# Mutating a nanobody against a bacterial nucleotidyltransferase

Target, a bacterial nucleotidyltransferase (possibly one domain of it): MTQGLRRLGAPRPVAVCAGPGGVPATISRARVEAVREEWVVEDRWWTGEPVRRRYFELVLADGRDVVVFRELEERRWYEQRG

Starting nanobody, numbered sequentially along the chain: DVQLVESGGGLVNPGGSLRLSCAASGRTSSIRWMGWFRQAPGKEREFVVAINRRGFTDDAVSLEGRFTISRDNAKNTVYLQINSLRPEDTAVYYCASINDRRRPVLTDESWYDYWGQGTLVTVSS

The predicted pose of the binder on its target:
């Protein structure tokens, strides 16, 4: 995955199993314990390069806090580093 | 209630940089997101970048990483660092916050509860 993103770290692909409503249940086999926040970014939808992402800030059962998002134009999930 | 006051706007040459500040006062502990919007003459106000309480940020992809938000929790202040300024960056820049709303659309101004009065950035042509 080629980096063209900010210095704090580029998003990277991550395996997510989603449950009801598209809410993540596992992240790379780690169970999701809680959802701290959920938000949406919708931008440039009127162009040929739309950005539509659904973000989740999660607490994993192994103690990690992570942010993941799904590109709504794709089926892929990414972990936001930051 | 929350009060937001922007500062740092001014006239700059193309290629230059500016740092805008947004000082928050009042019930600052209830702020979930702080963000920046801008409105160029004759255009709709548009999302620039936002930051949450834990420091996660999200920015408009079209700005190519030229805009960086940071925060100083001790001063209840967020900053917008604007680099490689271009004439099309000329706009009034507004600070805004989301306090009580859950599952917001960060890029949609109608989701922001409080707004500053704005600070003008002019990039000479």
């Amino acid at each position: 995955m080629t980096q063209g993103l900010r210095r704090l770290g580029a998003p990277r692909p991550v395996a997510v199993c989603a449950g009801p409503g598209g809410v993540p249940a596992t992240i790379s086999r780690a169970r999701v314990e809680a959802v701290r926040e959920e938000w949406v970014v919708e931008d440039r939808w009127w162009t040929g390069e739309p950005v539509r992402r659904r973000y989740f800030e999660l607490v994993l059962a192994d103690g990690r806090d992570v942010v993941v998002f799904r590109e709504l134009e794709e089926r892929r999930w990414y972990e936001q580093r930051g | 209630d929350v009060q937001l006051v922007e500062s740092g706007g001014g006239l700059v040459n193309p290629g230059g940089s500016l740092r805008l500040s947004c000082a928050a006062s009042g019930r600052t502990s209830s702020i979930r997101w702080m963000g920046w919007f801008r409105q160029a003459p004759g255009k709709e106000r548009e999302f620039v970048v936002a930051i949450n309480r834990r420091g996660f940020t999200d920015d408009a992809v079209s700005l190519e990483g030229r805009f960086t938000i940071s925060r100083d929790n001790a001063k209840n202040t967020v900053y917008l660092q604007i680099n490689s300024l271009r004439p099309e960056d000329t706009a009034v820049y507004y600070c805004a916050s989301i306090n009580d709303r859950r599952r917001p659309v960060l890029t949609d101004e109608s989701w922001y509860d409080y707004w500053g009065q704005g600070t003008l950035v002019t990039v000479s042509s």

All structures and binding effects described here are computed predictions, not measurements.

## Trial 1: R54S/F56N

Q: What happens when two large CDR2 side chains become small and polar?

A: The variant is predicted to bind more weakly, so the starting nanobody remains the working design. Binder R54 forms salt bridges with target E37 and E57, while F56 rests against target V67. The variant cannot be placed reliably. Losing the charge pairs, the hydrophobic contact or both could be responsible.

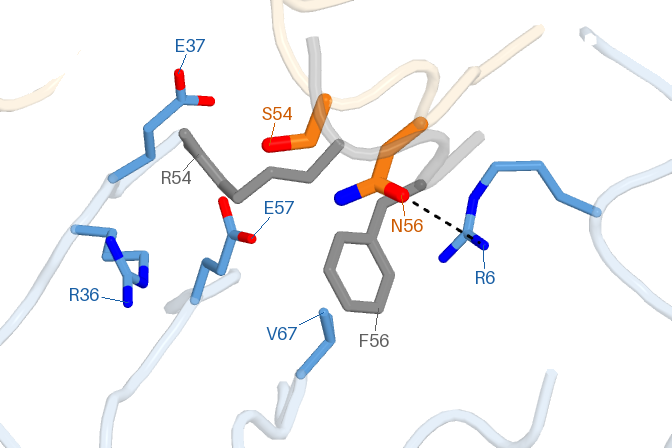
R54S/F56N near target R36, E37, E57 and V67, with old side chains gray, new ones orange and target residues blue. The close-ups each come from a single predicted structure, whose polar contacts are dashed; the text goes by what most predictions agree on, which may be fewer bonds.

## Trial 2: P104I/L106K

Q: How does CDR3 take an isoleucine and a lysine?

A: The pair is predicted to be very harmful and is dropped. Binder P104 and L106 both lie against target W39 and make backbone hydrogen bonds with target V40. No dependable binding geometry emerges for the variant. Proline may hold the loop in shape, and charged lysine probably replaces leucine poorly beside an aromatic ring.

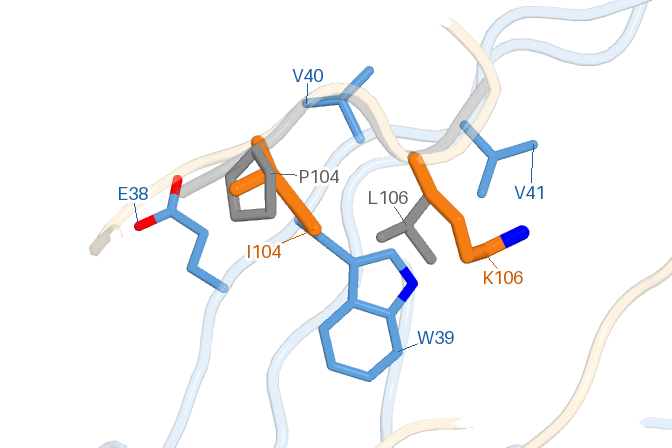
P104I/L106K beside target E38, W39, V40 and V41.

## Trial 3: W33V/F56N

Q: What follows from replacing an aromatic residue in both CDR1 and CDR2?

A: This is expected to be a much weaker binder and is not kept. Binder W33 contacts target W39, and F56 contacts target V67. Both replacements offer less nonpolar surface, which may explain why the variant has no convincing placement. Their separate effects are unknown.

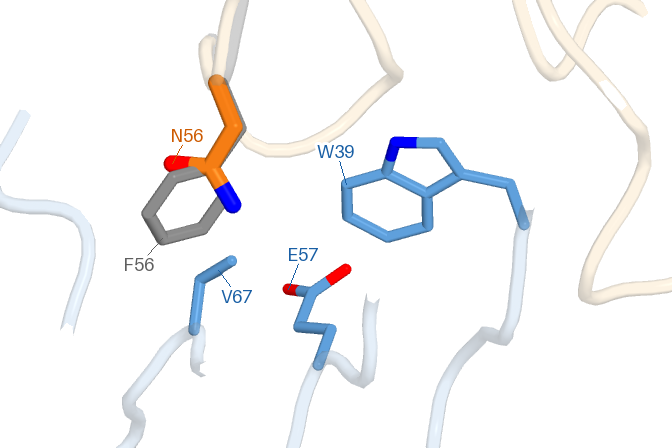
F56N laid onto the earlier design's pose, near target W39, E57 and V67.

## Trial 4: T57G

Q: Does removing one CDR2 side chain matter?

A: The variant is predicted to bind far more tightly and becomes the working design. Binder T57 only grazes target R6, and glycine only grazes target L5, but the nanobody settles into a different position. Binder I51 now meets target G4 and L5, and the G55 backbone hydrogen-bonds to target Q3. Glycine's small size and flexibility probably let CDR2 fit against the target's N-terminal loop.

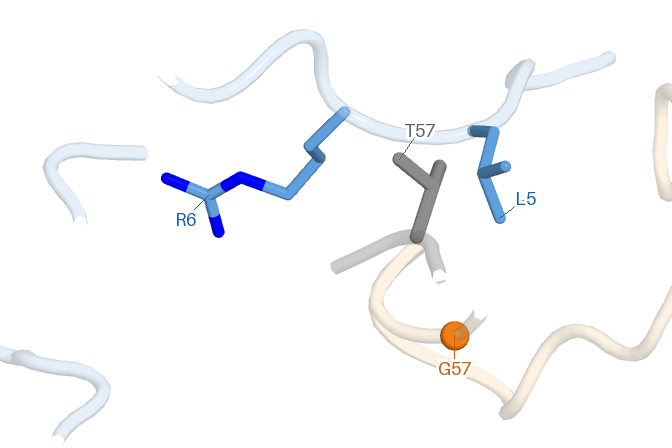
T57G beside target L5 and R6.

## Trial 5: R53G

Q: What does a glycine do at position 53 of CDR2?

A: It is predicted to be very harmful, and R53 stays. The arginine merely brushes target Q3, so its direct contacts do not explain the result. With glycine, the nanobody moves: binder W33 loses target E37, I51 loses target G4, and D59 approaches the like-charged target E57. R53 may support the loop's shape.

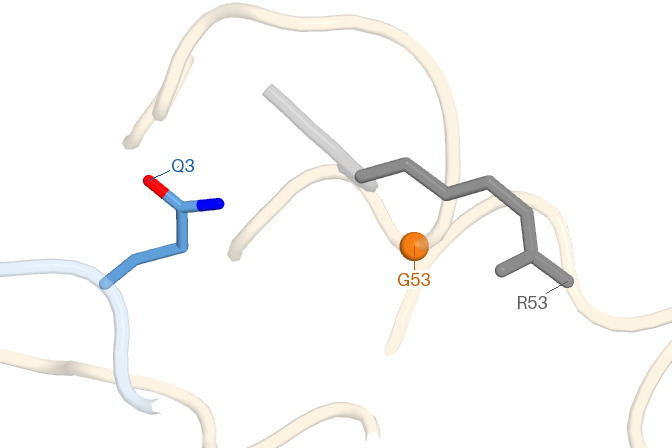
R53G near target Q3.

## Trial 6: N52S/P104V/V105D/L106G

Q: How do one CDR2 mutation and three consecutive CDR3 mutations fare?

A: Together they are predicted to bind far more weakly and are discarded. Binder N52 hydrogen-bonds to target E57, while residues 104–106 run along target W39, V40 and E42. The variant's placement is uncertain. Aspartate could be repelled by target E42, and glycine removes leucine's contact surface, but no single cause is isolated.

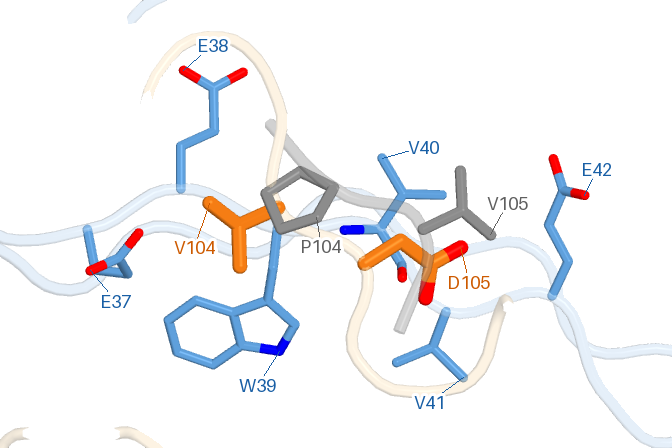
P104V/V105D laid onto the earlier design's pose, along target residues E37 to E42.

## Trial 7: F56R/D58T

Q: What if CDR2 gains a positive charge and loses a negative one?

A: The pair is predicted to be helpful and enters the working design. Binder F56 touches target R6, W39, E57 and V67. Arginine keeps the last two contacts and adds hydrogen bonds to the backbone of target D65 and G82. T58 retains aspartate's contact with target V41 and adds a hydrogen bond to target W39. The new bonds, or a more positive loop facing acidic residues, may explain the gain.

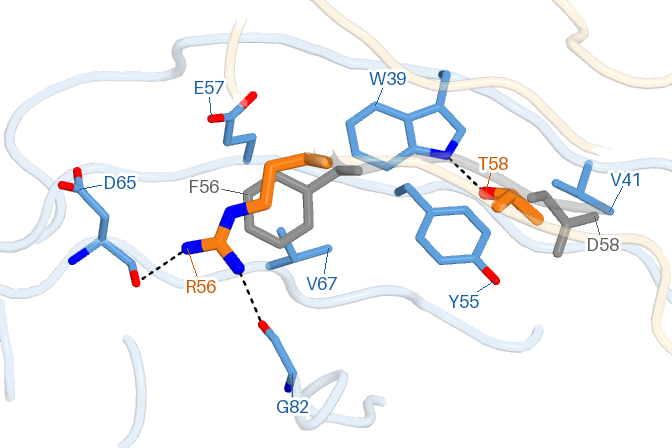
F56R/D58T with target W39, V41, E57, D65, V67 and G82.

## Trial 8: T107R/W111Y

Q: What do an arginine and a smaller aromatic residue bring to CDR3?

A: Predicted binding is about unchanged, and neither is adopted here. Binder T107 touches target V41 and E42 and hydrogen-bonds to the E42 backbone. Arginine instead forms a salt bridge with E42 and reaches target W45. Neither residue at binder position 111 makes a lasting contact. Losses elsewhere, including binder D59's salt bridge with target R7, may offset the gains.

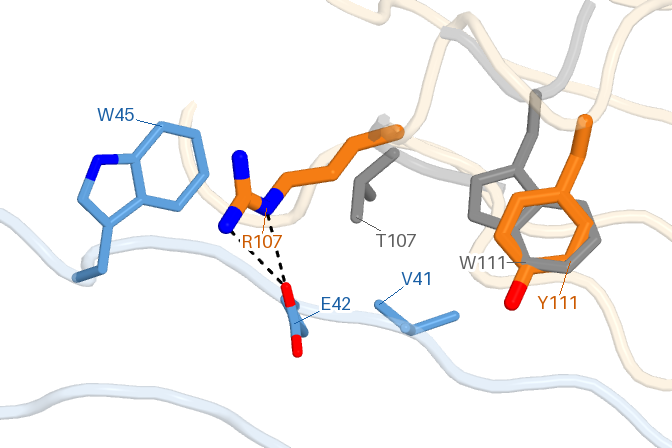
T107R/W111Y, with target V41, E42 and W45.

## Trial 9: L106I

Q: Does the branching of this CDR3 side chain matter?

A: The swap is predicted to be harmless but no real improvement, so L106 stays. Isoleucine preserves the contact with target W39 and the backbone bond to target V40. It also reaches target V41, while binder T58 loses its hydrogen bond to W39, apparently an even trade.

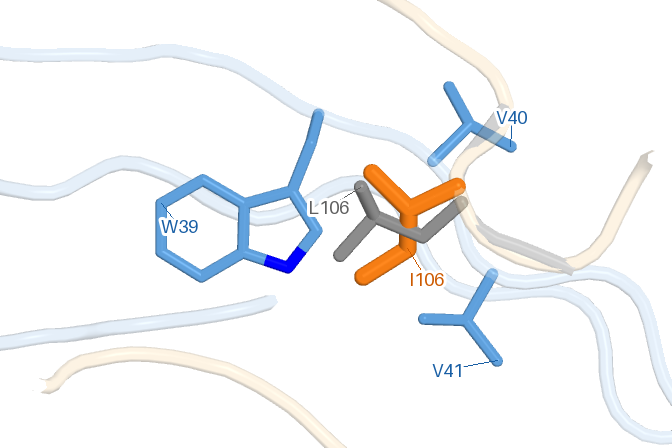
L106I beside target W39, V40 and V41.

## Trial 10: S29F/T58A/N99S/T107R

Q: What comes of mutating all three CDRs at once?

A: The result is expected to be a stronger binder, and all four mutations join the working design. Binder positions 29 and 99 have no consistent target contact before or after. A58 gives up threonine's hydrogen bond to target W39 but still touches target V41. R107 again pairs with target E42 and lies against W45, while binder I51 and G55 regain contacts with target L5 and R6. T107R brought no predicted gain alongside W111Y, so it cannot simply take the credit.

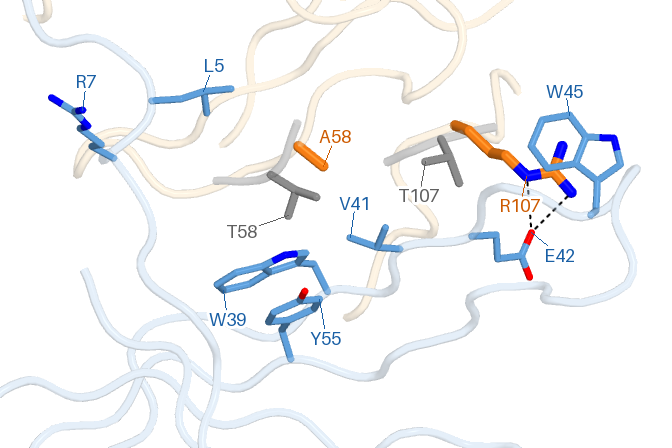
T58A/T107R with target residues including W39, V41, E42 and W45.

## Trial 11: R53Y/D59N/P104T/L106F

Q: How does the nanobody respond to two mutations each in CDR2 and CDR3?

A: It is predicted to bind much more weakly, and the set is rejected. Binder positions 53 and 59 touch the target only lightly in either form. T104 and F106 keep their backbone bonds to target V40, but T104 lacks proline's contact with target W39. The nanobody also repositions, and binder W33 no longer rests against target E37. Backbone pairing alone seems insufficient to preserve the fit.

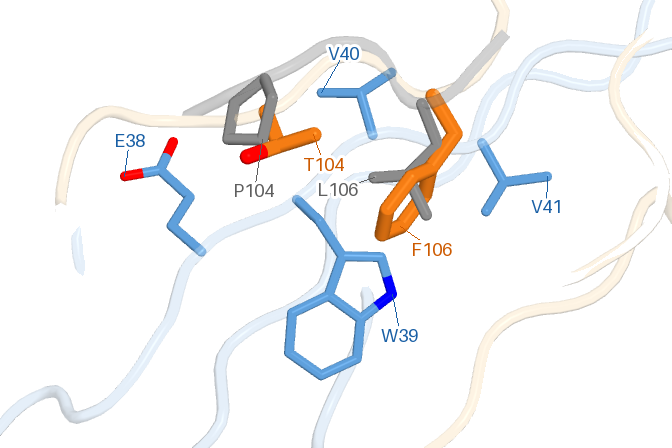
P104T/L106F along target E38, W39, V40 and V41.

## Trial 12: L106I

Q: What does this CDR3 swap do in the current working design?

A: This time it is predicted to be harmful, so leucine remains. Isoleucine makes the same contacts with target W39, V40 and V41 as before. However, binder R107 loses its close fit against target E42, and framework V61 loses target D43. The effect of a conservative swap appears to depend on the surrounding sequence.

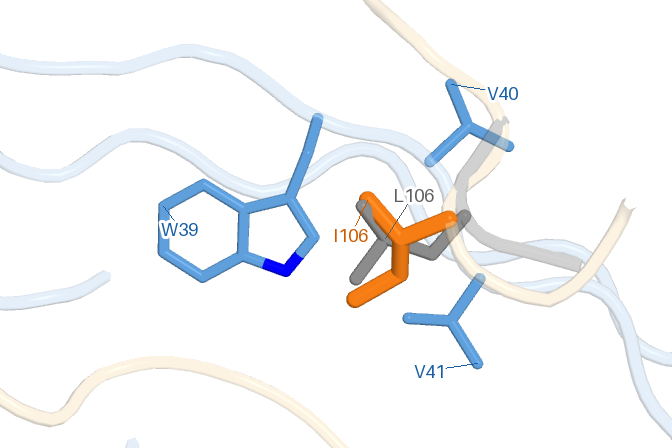
L106I with target W39, V40 and V41.

## Trial 13: R56F/V105S

Q: What if phenylalanine returns to CDR2 while CDR3 gains a serine?

A: The variant is expected to be a weaker binder and is set aside. F56 keeps arginine's contacts with target R6, W39 and V67, adds target E57, and removes a positive charge near R6. S105 still touches target V40 but loses valine's contact with target E42. Hydrogen bonds also rearrange, with binder W33 losing its bond to target E37. Either mutation could carry the cost.

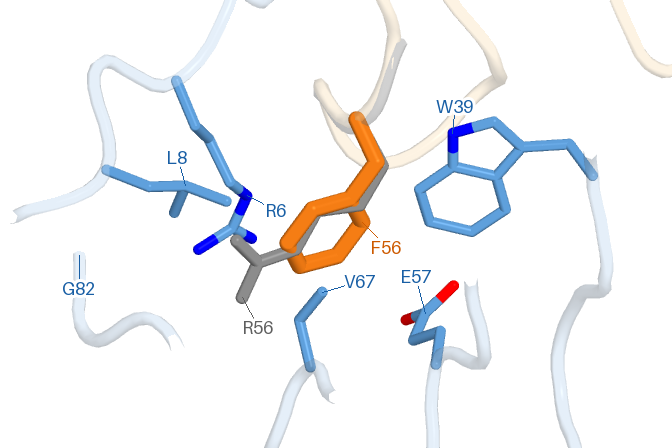
R56F among target R6, W39, E57 and V67.

## Trial 14: R53K/G57F

Q: How does CDR2 handle a lysine and a bulky ring?

A: The pair is predicted to bind more weakly and is not retained. Binder K53 loses arginine's faint contact with target Q3. F57 reaches target L8, where glycine only skimmed target L5 and W39, but the nanobody is displaced and binder I51 leaves target G4 and L5. This fits the idea that bulk at position 57 obstructs the loop, although R53K may contribute.

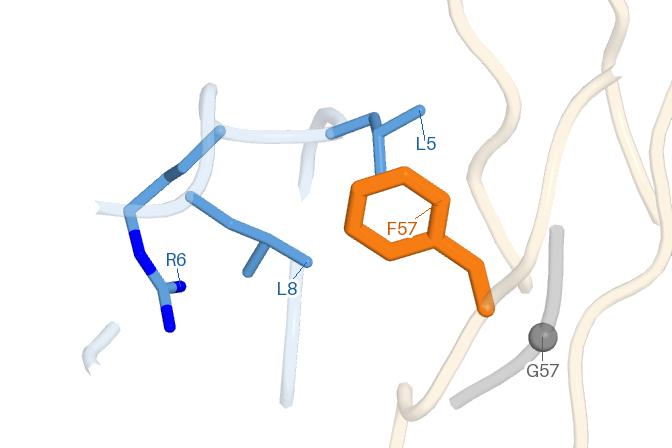
G57F near target L5, R6 and L8.

## Trial 15: N52T/G57I/R103L/R107S

Q: What happens when CDR2 gains two branched residues and CDR3 gives up two arginines?

A: The combination is predicted to be very harmful and is abandoned. Binder T52 lacks asparagine's hydrogen bond to target E57, and I57 reaches target L8 as the nanobody changes position. L103 touches target E38 and W39, and S107 bonds to the backbone of target E42, but the salt bridges to both glutamates disappear. Lost charge pairing and added bulk are both plausible causes.

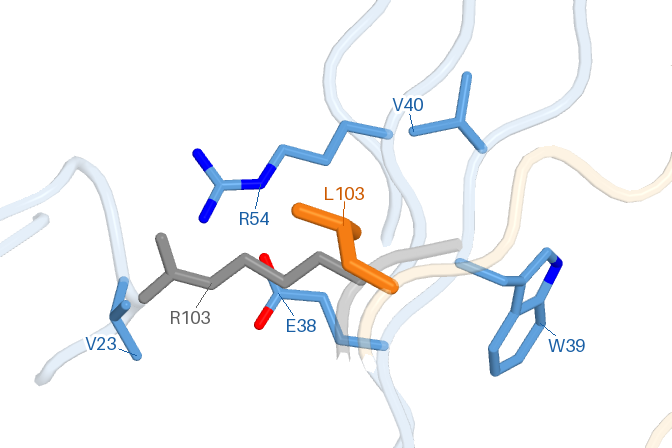
R103L near target E38, W39 and V40.

## Trial 16: R32E/W33N/I51M/P104V

Q: How does a CDR1 charge reversal fare with three other substitutions?

A: A much weaker binder is expected, and the working design stands. Binder R32 and W33 both engage target E37, W33 and P104 touch target W39, and I51 meets target G4 and L5. The variant cannot be positioned with confidence. Glutamate facing E37 could turn attraction into repulsion, while the other mutations may disturb the fit.

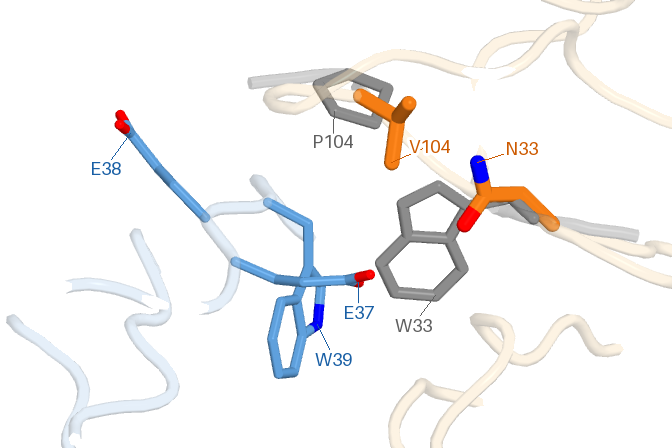
W33N/P104V near target E37, E38 and W39.

## Trial 17: R32Y

Q: Can tyrosine stand in for this CDR1 arginine?

A: The mutation is predicted to be harmful, so R32 stays. Its salt bridge with target E37 gives way to a glancing tyrosine contact, and new hydrogen bonds elsewhere do not compensate. This single mutation suggests that the positive charge matters here.

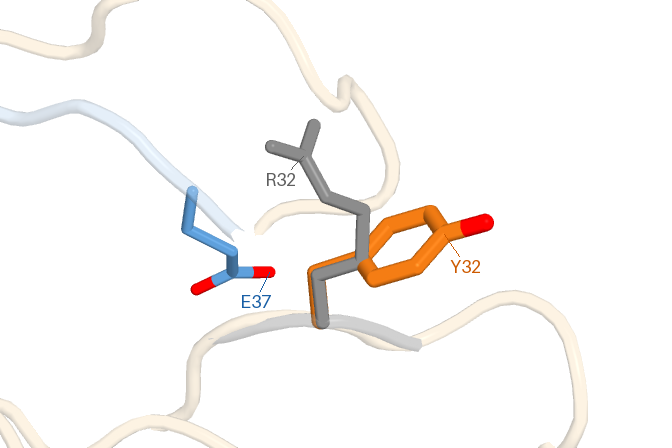
R32Y beside target E37.

## Trial 18: R107Y

Q: What does the same exchange do in CDR3?

A: The variant is predicted to bind more weakly, and R107 is kept. Tyrosine touches target V41 and hydrogen-bonds to target D43, but gives up the salt bridge with target E42 and the contact with W45. Binder A58 also loses target V41. Arginine's reach and charge seem to suit this site better than a ring does.

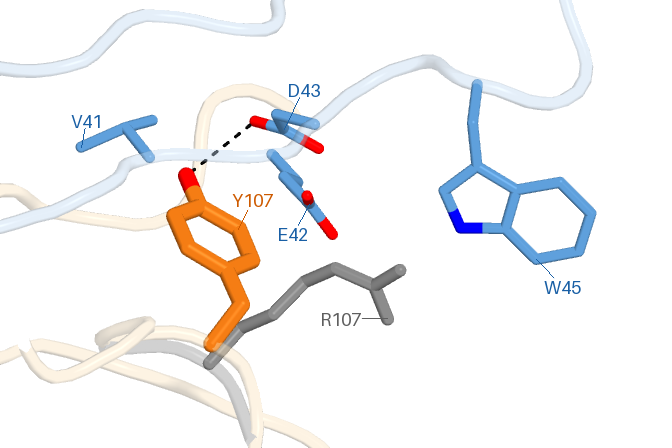
R107Y with target V41, E42, D43 and W45.

## Trial 19: A50K/G55R/D59Q/L106V

Q: What results from three longer CDR2 side chains and a shorter one in CDR3?

A: Far weaker binding is predicted, and none is carried forward. Binder A50 and D59 make only marginal contacts, but G55 bonds through its backbone to target Q3 and R6, and L106 lies against target W39. No trustworthy arrangement is found for the variant. Arginine may crowd the close backbone approach at position 55, though the other mutations could also be responsible.

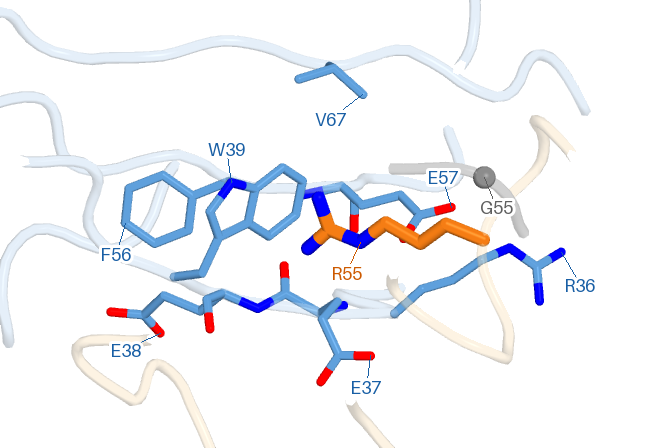
G55R laid onto the earlier design's pose, near target R36, E37, W39 and E57.

## The resulting design

The best design overall comes from trial 10 and differs from the start by S29F/F56R/T57G/D58A/N99S/T107R. It is predicted to bind far more tightly than the starting nanobody, and its interface is modelled with confidence.

Final sequence: DVQLVESGGGLVNPGGSLRLSCAASGRTFSIRWMGWFRQAPGKEREFVVAINRRGRGADAVSLEGRFTISRDNAKNTVYLQINSLRPEDTAVYYCASISDRRRPVLRDESWYDYWGQGTLVTVSS

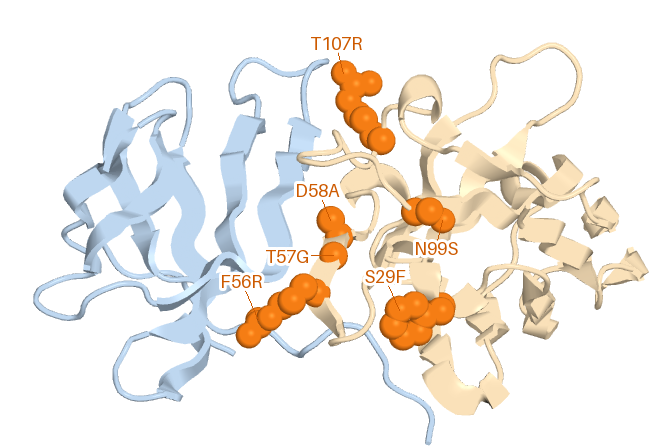
The whole final complex, with the target pale blue, the binder pale orange and side chains that differ from the start as orange spheres.

## What this target wants from a binder

The predictions favor positive side chains facing the target's glutamates: binder R32 at E37, R54 at E37 and E57, R103 at E38, and R107 at E42. Single mutations support R32 and R107 over tyrosine, while the evidence for R54 and R103 comes from contacts and combined mutations.

Around target W39, they favor nonpolar surface from binder W33, P104 and L106, with V105 against target V40 and the CDR3 backbone paired to that strand. Binder R56 also lies against W39, and N52 supplies a hydrogen bond to target E57.

Near the target's N-terminal loop, the predictions favor compact residues in CDR2. Glycine at binder position 57 gives the clearest single gain, apparently letting I51 and G55 engage target Q3 through R6. R53 is worth keeping despite its minimal contact.

The predictions argue against bulk at binder positions 55 and 57, acidic residues facing the target's glutamates, and small or polar replacements for W33, P104 and L106, although these warnings rest largely on combined mutations. Even leucine to isoleucine at position 106 needs checking in each new sequence.